Student: Which surface of the target does this binder cover?

Tutor: A largely helical face, where acidic side chains lie among leucines and alanines. The target is an HPt domain-containing protein from Mariniradius, and the binder is a nanobody. Every structure and outcome here is computed, not measured.

Student: I number each chain sequentially. The target is: MSTNPPPVNFDRVEEMAEGDADFRAELISALFKSLSELKEKYLEGAEKHDLEILSQIRHKVKPALALFEIQTVESIIQEGKQILQNQGFGEAFLEHLAQFLDAIDDAVAVVEAELGNTPEA

The starting binder, our first reference, is: EVQLVESGGGQVETGGSLRLSCQASGSTFSIRRSAWFRQRPGKEREFVATIHIRYGLITYGSSVKGRFTISRDNAKSTVYLQMNSLKPEDTAVYYCYARLIYTDSWGQGTQVTVSS

A model of the two together, with the target as the first chain:
């Protein structure tokens, strides 16, 4: 059995919010939207075998992944880039896609639960 | 927490078939992906097959594609690996794997031996 690292570092959210509940809610909502878009576009690019879609979504989400220290997702999408460069769209990429879905679903679930604990602005 | 127990391993001749079972117990509704891995003598553990419950994604290692089939029985919380056209190179300890939220679980392994 292995334990995966935490999918999201909420310490960064608390640092940025500095006790401002409205701003905290905005940060968590923006993160949720970014992760949801990453999942949607990554699946689209994978389904269509579209390297440009995958490249664009990796670039677009990079600031959010870095800001909130979502290292597991960041690492996995970089591994997918390497698999595509070396082996293309094949069985290795499909196994990577399963791991990506694990990681993104973990992150979305955690952020979605945190939205439920966030007071309305 | 989930416990995984493999069964169905054993000895078989080249060209034969075996069906492995992986029974899950505990918080089985939390399982998001099931998979089979194997460790051949003197080799690192390697991917064999996966089935992603939510997305229906099924994929196979290149050395087993076309010969092995992964399937799942939701009512029994059991994952299967049907292994056909077995070769001596398929000799390994086969491990069941389950991915949950934030963690994963491994079975103890079951030995498959394919004789010439």
């Amino acid at each position: 059995m292995s334990t995966n690292p935490p999918p999201v570092n909420f310490d960064r959210v608390e640092e940025m919010a500095e006790g401002d509940a409205d701003f905290r809610a905005e940060l968590i909502s923006a993160l949720f939207k970014s992760l949801s878009e990453l999942k949607e576009k990554y699946l689209e690019g994978a389904e269509k075998h579209d390297l440009e879609i995958l490249s664009q979504i990796r670039h677009k989400v990079k600031p959010a992944l870095a800001l909130f220290e979502i290292q597991t997702v960041e690492s996995i999408i970089q591994e997918g880039k390497q698999i595509l460069q070396n082996q293309g769209f094949g069985e290795a990429f499909l196994e990577h896609l399963a791991q990506f879905l694990d990681a993104i679903d973990d992150a979305v679930a955690v952020v979605e639960a945190e939205l439920g604990n966030t007071p309305e602005a | 927490e989930v416990q995984l127990v493999e069964s169905g391993g054993g000895q078989v001749e080249t060209g034969g078939s075996l069906r492995l079972s992986c029974q899950a117990s505990g918080s089985t509704f939390s399982i998001r992906r099931s998979a089979w891995f194997r460790q051949r003598p003197g080799k690192e553990r390697e991917f064999v097959a996966t089935i992603h419950i939510r997305y229906g994604l099924i994929t196979y290692g290149s050395s087993v594609k076309g010969r092995f089939t992964i399937s799942r029985d939701n009512a029994k919380s059991t994952v299967y690996l049907q292994m056909n056209s077995l070769k001596p190179e398929d000799t390994a300890v086969y491990y069941c794997y389950a991915r949950l939220i934030y963690t994963d679980s491994w079975g103890q392994g079951t030995q498959v031996t394919v004789s010439s």

Judge Thr50 to Lys, His52 to Ser and Ser105 to Arg together: does binding drop?

Tutor: Yes, predicted binding drops sharply. In CDR2, Thr50 grazes target Ala98 and His52 packs against target Leu101, while Ser105 in CDR3 has no steady contact. The variant has no reliable pose, and no single replacement can be blamed.

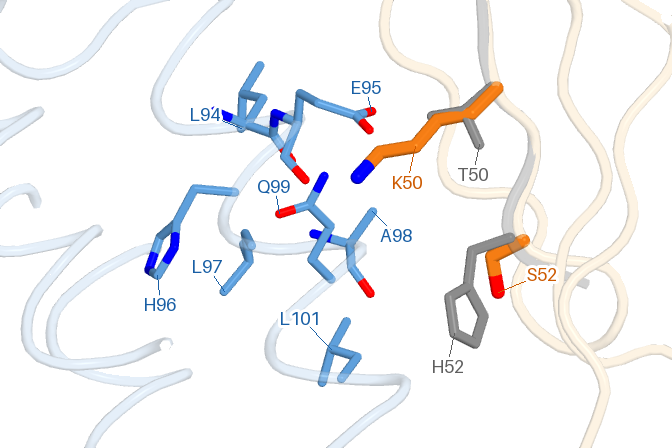
His52 to Ser and Thr50 to Lys on the earlier pose, near target Ala98 and Leu101, with old side chains gray, new ones orange and the target blue. Throughout, dashed lines are the polar contacts of just the one model drawn; the description keeps to bonds found in a majority of the models.

Student: Do Arg54 to Leu and Arg99 to Tyr hurt or help?

Tutor: They hurt predicted binding badly. Arg54 sits near the like-charged target Lys39, but Arg99 in CDR3 packs against target Asp102 and forms a salt bridge with Asp106. No convincing pose remains, perhaps because losing that bridge outweighs any relief of repulsion.

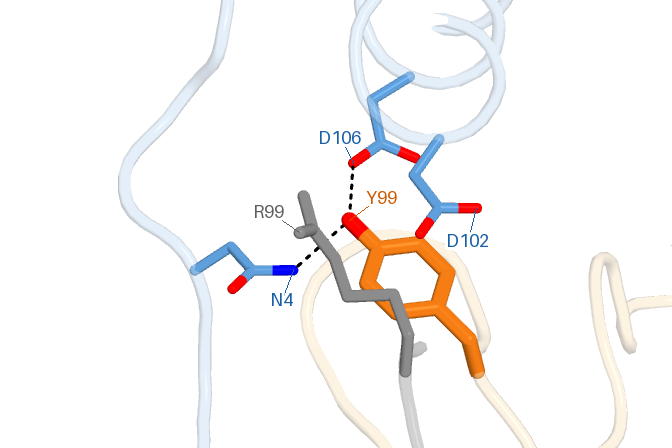
Arg99 to Tyr near target Asp102 and Asp106.

Student: Your verdict on Tyr55 to Thr, Leu100 to Phe and Tyr102 to Phe: tighter, looser or the same?

Tutor: Much looser, as modelled. Tyr55 in CDR2 hydrogen-bonds to target Lys39 and Asp105 and lies against Leu101, a reach threonine probably lacks. In CDR3, Leu100 brushes target Asp106, and Tyr102 touches target Pro7, Asp106 and Val110. The variant's placement is uncertain.

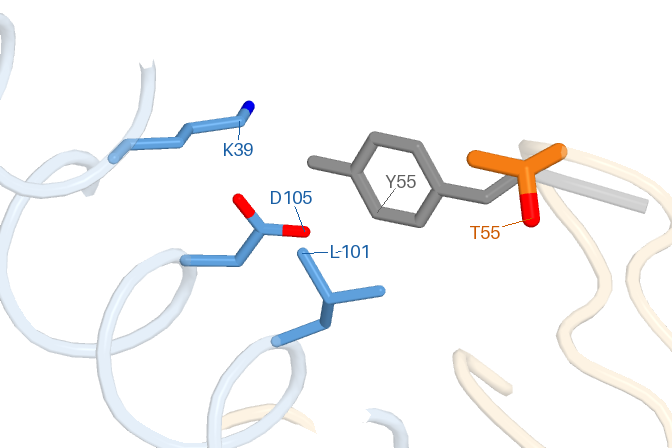
Tyr55 to Thr on the earlier pose, near target Lys39, Leu101 and Asp105.

Student: How does His52 to Leu with Thr59 to Leu and Ser105 to Met rank?

Tutor: About level with the reference in predicted binding, so it is not kept. Leu52 still packs against target Leu101, and Met105 reaches target Met1. Leu59 loses threonine's hydrogen bond to target Glu91 and only skims Leu94. Binder Lys65 also loses its bridge to Glu91, and Leu57 its packing on target Leu97 and Ala98.

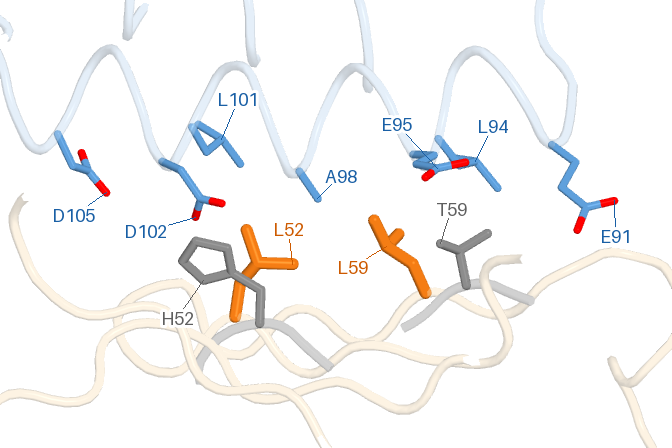
His52 to Leu and Thr59 to Leu near target Glu91, Leu94 and Leu101.

Student: Does Arg99 to Ile outperform the reference?

Tutor: No, it is predicted to fall far behind. Isoleucine is short and uncharged, so it cannot pair with target Asp106, which plausibly explains why no clear pose emerges.

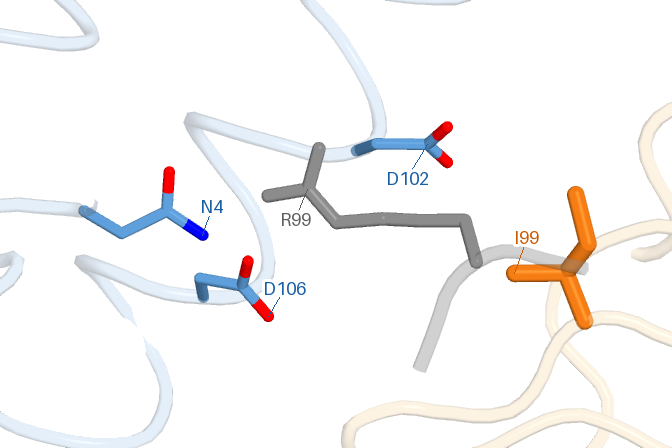
Arg99 to Ile near target Asp102 and Asp106.

Student: A colleague thinks Arg32 to Ile binds more poorly. Is that true?

Tutor: Yes, the prediction is much poorer, with no dependable pose. Arg32 in CDR1 bridges to target Asp106 and hydrogen-bonds to the Asp102 backbone. A hydrophobic side chain may sit badly beside these acids.

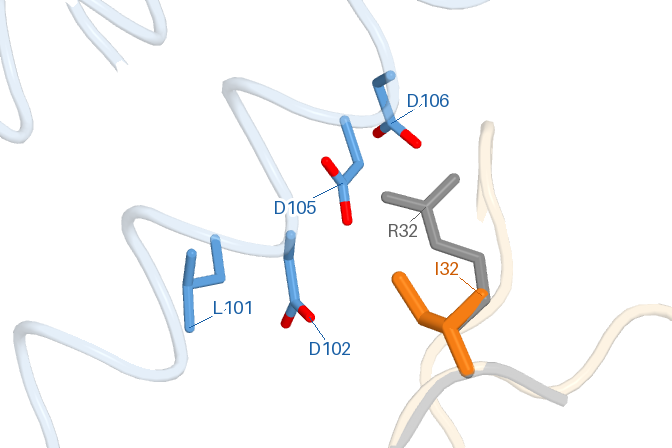
Arg32 to Ile on the earlier pose, near target Asp102 and Asp106.

Student: Judge Arg33 to Tyr: does binding drop?

Tutor: Yes, steeply in the prediction. Arg33, also in CDR1, lies against target Ala98 and forms a salt bridge with Asp102. Tyrosine offers bulk without charge, and the pose becomes uncertain.

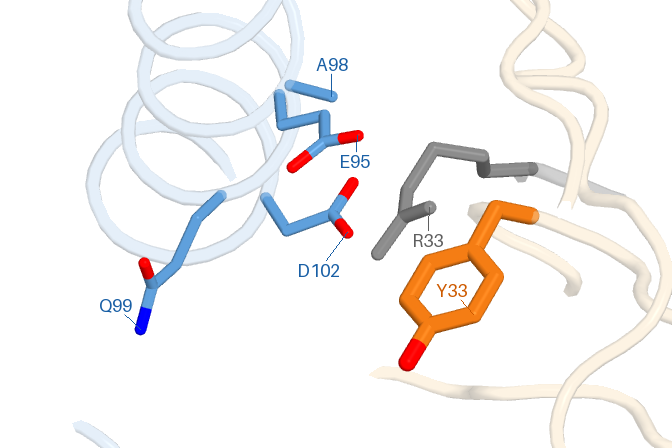
Arg33 to Tyr near target Ala98 and Asp102.

Student: Do Tyr55 to Lys and Thr59 to Phe hurt or help?

Tutor: They are expected to hurt greatly, and the variant has no settled pose. Lysine would put a positive charge near target Lys39, and phenylalanine lacks the hydroxyl that bonds to target Glu91. Either could contribute.

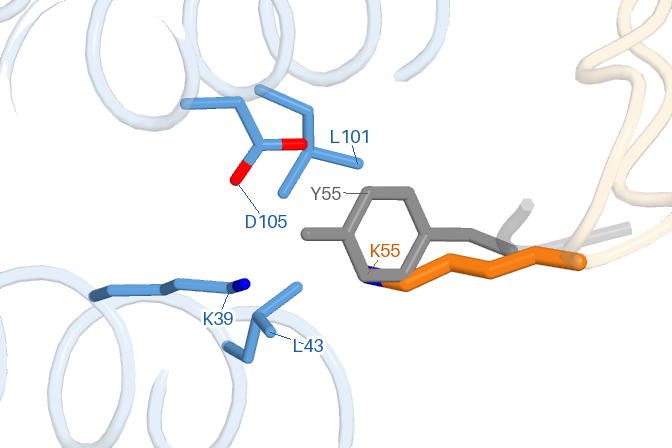
Tyr55 to Lys on the earlier pose, near target Lys39, Leu101 and Asp105.

Student: And Arg33 to His: tighter, looser or the same?

Tutor: Far looser, by prediction, with no trustworthy pose. Histidine is shorter and mostly neutral, so it probably cannot sustain the bridge to target Asp102.

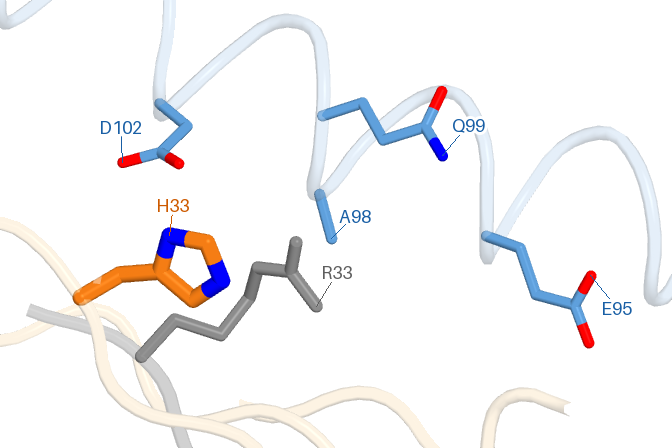
Arg33 to His near target Ala98 and Asp102.

Student: Where does Thr50 to Asn with Arg99 to Lys rank?

Tutor: Below the reference in predicted binding, and its pose is unclear. Lysine keeps the charge but lacks arginine's broad, forked tip for engaging target Asp106. That may matter, though asparagine near target Ala98 could also be responsible.

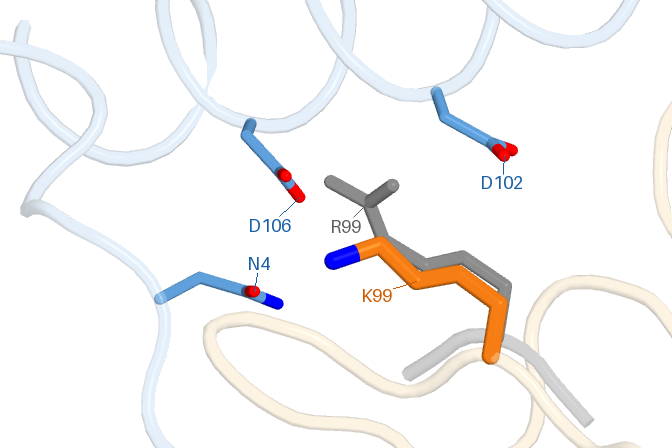
Arg99 to Lys near target Asp102 and Asp106.

Student: Does Thr50 to Arg outperform the reference?

Tutor: No, it underperforms heavily in the model, without a reliable pose. Threonine only grazes target Ala98, but there may be little room for anything larger.

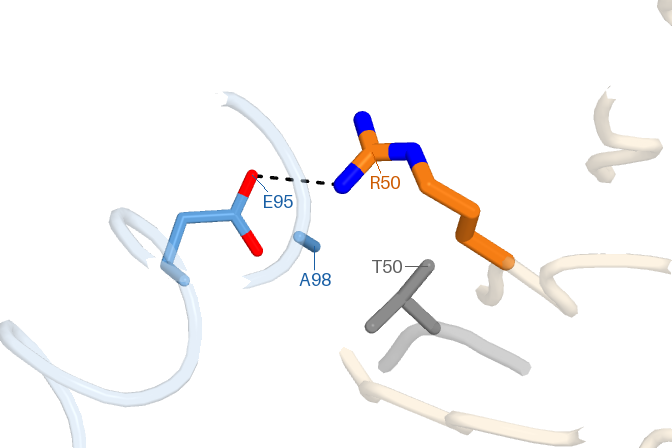
Thr50 to Arg near target Glu95 and Ala98.

Student: My colleague expects poorer binding from Arg32 to His with Leu100 to Met. Do you agree?

Tutor: No, predicted binding is stronger, and this becomes the reference. His32 gives up arginine's contacts with target Asp102 and Asp106, Met100 brushes Asp106 as leucine does, and binder His52 gains packing against target Ala98. These contacts hardly explain the gain, but the bridge from position 32 appears dispensable.

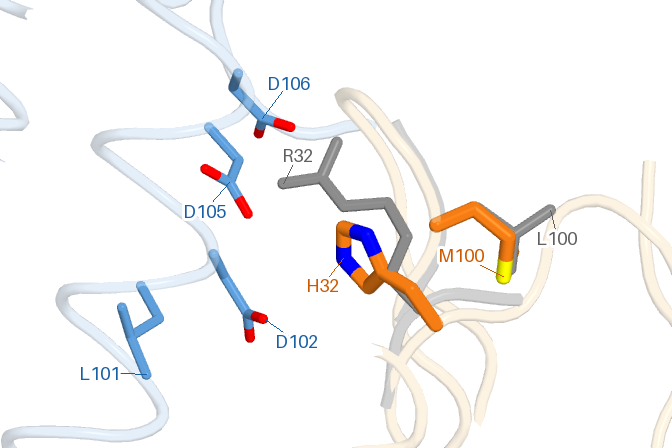
Arg32 to His and Leu100 to Met near target Asp102, Asp105 and Asp106.

Student: Judge Tyr102 to Phe alone: does binding drop?

Tutor: Yes, computed binding falls a long way. Tyr102 packs against target Pro7, Asp106 and Val110, and its backbone hydrogen-bonds to Asp106. Only the hydroxyl goes, so those contacts do not explain why the pose becomes doubtful.

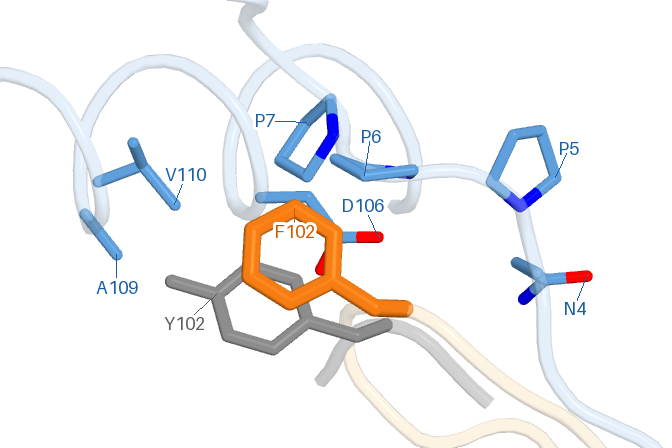
Tyr102 to Phe on the earlier pose, near target Pro7, Asp106 and Val110.

Student: Do Ile53 to Pro, Ile101 to Leu and Tyr102 to Phe hurt or help?

Tutor: They hurt severely in the prediction, leaving no clear pose. Ile53 in CDR2 has no steady contact, and Ile101 in CDR3 lightly touches target Asp105 and Asp106. The added replacements do not rescue Phe102 here.

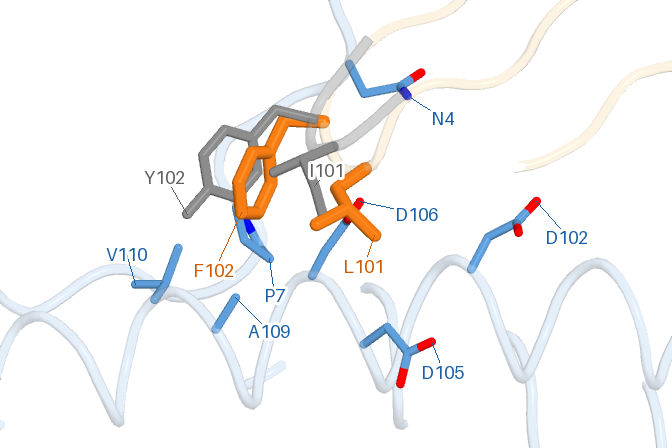
Tyr102 to Phe and Ile101 to Leu on the earlier pose, near target Asp105, Asp106 and Val110.

Student: Your verdict on Tyr55 to Arg with Met100 to Asn?

Tutor: Much looser predicted binding, with no firm placement. Arginine removes the ring that lies against target Lys39 and Leu101, and may repel that lysine. Met100 scarcely touches target Asp106, but its replacement could matter too.

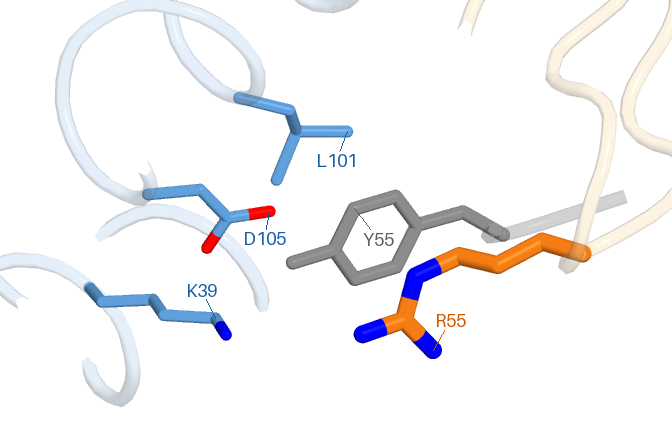
Tyr55 to Arg on the earlier pose, near target Lys39, Leu101 and Asp105.

Student: How does His32 to Lys with Ile101 to Leu and Tyr102 to Phe rank?

Tutor: Above the reference in predicted binding, and all three carry forward. Binder Leu101 packs against target Asp105, Asp106 and Ala109, more fully than isoleucine. Phe102 keeps the backbone bond and packs against target Asp106, Ala109 and Val110. Lys32 has no steady contact, though its charge may suit the acidic surface.

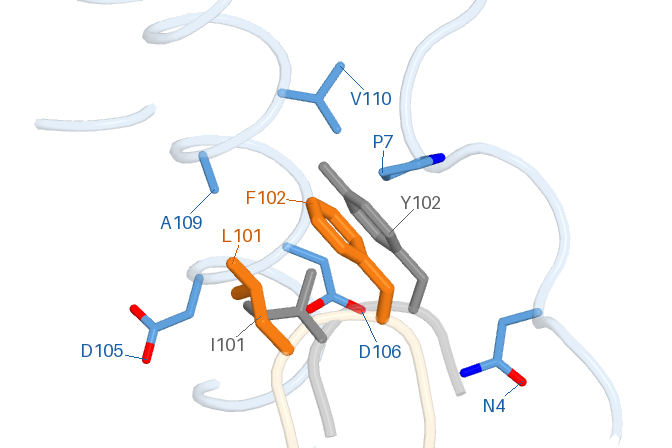
Tyr102 to Phe and Ile101 to Leu near target Asp105, Asp106, Ala109 and Val110.

Student: Does Ile53 to Pro outperform that reference?

Tutor: Yes, it is predicted to, and it is kept. Neither residue has a steady target contact, and binder Arg54 loses a bridge to target Asp105, so perhaps proline helps by stiffening CDR2. This design differs from the earlier, poorly ranked Pro53 variant only in having Lys32 for His32, which isolates lysine's benefit in this setting.

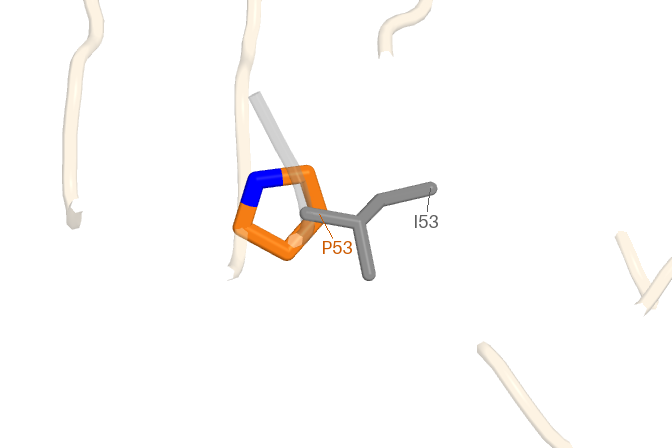
Ile53 to Pro, with no target residue close enough to draw.

Student: My colleague suspects Arg33 to Gly with Phe102 to Gln binds more poorly. Is that so?

Tutor: Yes, far more poorly as computed, with no credible pose. Glycine cannot bridge to target Asp102, and polar glutamine replaces the ring against target Pro7 and Val110. Either loss could count.

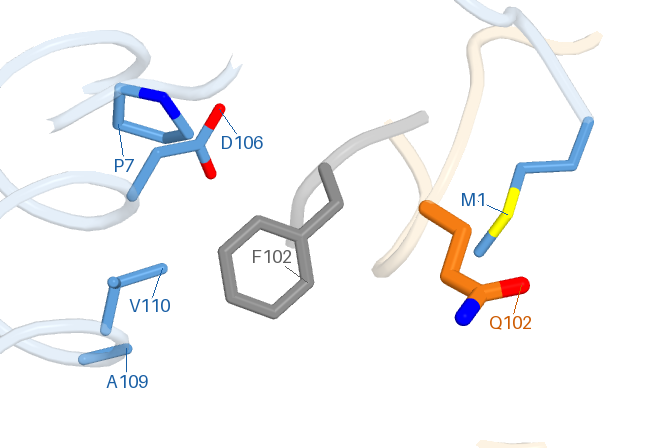
Phe102 to Gln on the earlier pose, near target Pro7, Asp106 and Val110.

Student: Judge Arg33 to Pro: does binding drop?

Tutor: Yes, predicted binding plunges and the pose is unresolved. Like every replacement tried here, proline removes the charge facing target Asp102, the likeliest shared cause.

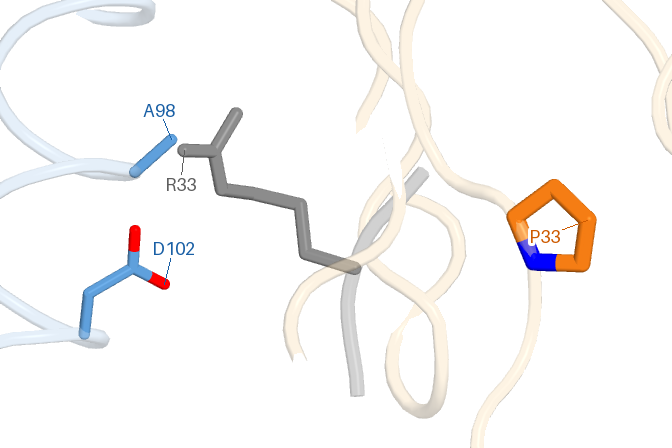
Arg33 to Pro on the earlier pose, near target Ala98 and Asp102.

Student: Which design is best overall?

Tutor: The one with Lys32, Pro53, Met100, Leu101 and Phe102, whose predicted binding is far better than at the start: EVQLVESGGGQVETGGSLRLSCQASGSTFSIKRSAWFRQRPGKEREFVATIHPRYGLITYGSSVKGRFTISRDNAKSTVYLQMNSLKPEDTAVYYCYARMLFTDSWGQGTQVTVSS

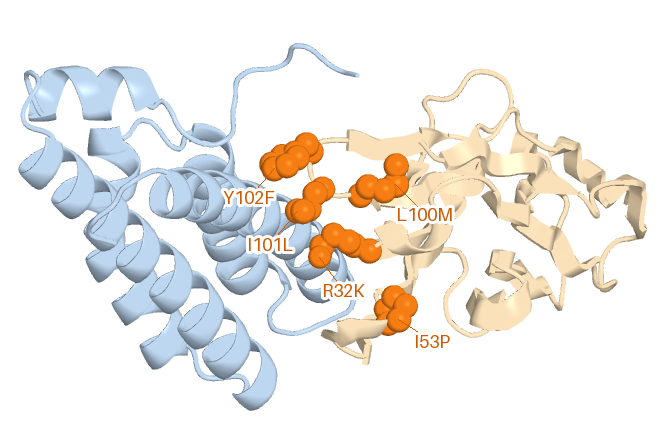
The final complex, target pale blue and binder pale orange, with changed side chains as orange spheres.

Student: What does this target want from a binder?

Tutor: The predictions favor positive charge facing its aspartates. In the confidently modelled final interface, binder Arg33 pairs with target Asp102, Arg99 with Asp102 and Asp106, and Lys32 with Asp105.

They also favor packing around those bridges. Binder Tyr55 meets target Lys39, Leu43 and Leu101, though it is never replaced alone. Binder Leu101 reaches target Ala109, and an aromatic ring at binder position 102 covers target Pro7 and Val110, with phenylalanine succeeding only alongside binder Lys32 and Leu101. Binder Leu57 rests on target Leu94, Leu97 and Ala98, while Thr59 and Lys65 engage target Glu91.

On the binder, the predictions argue against replacing Arg33 or Arg99, against isoleucine at position 32, and against a long, charged side chain at position 50.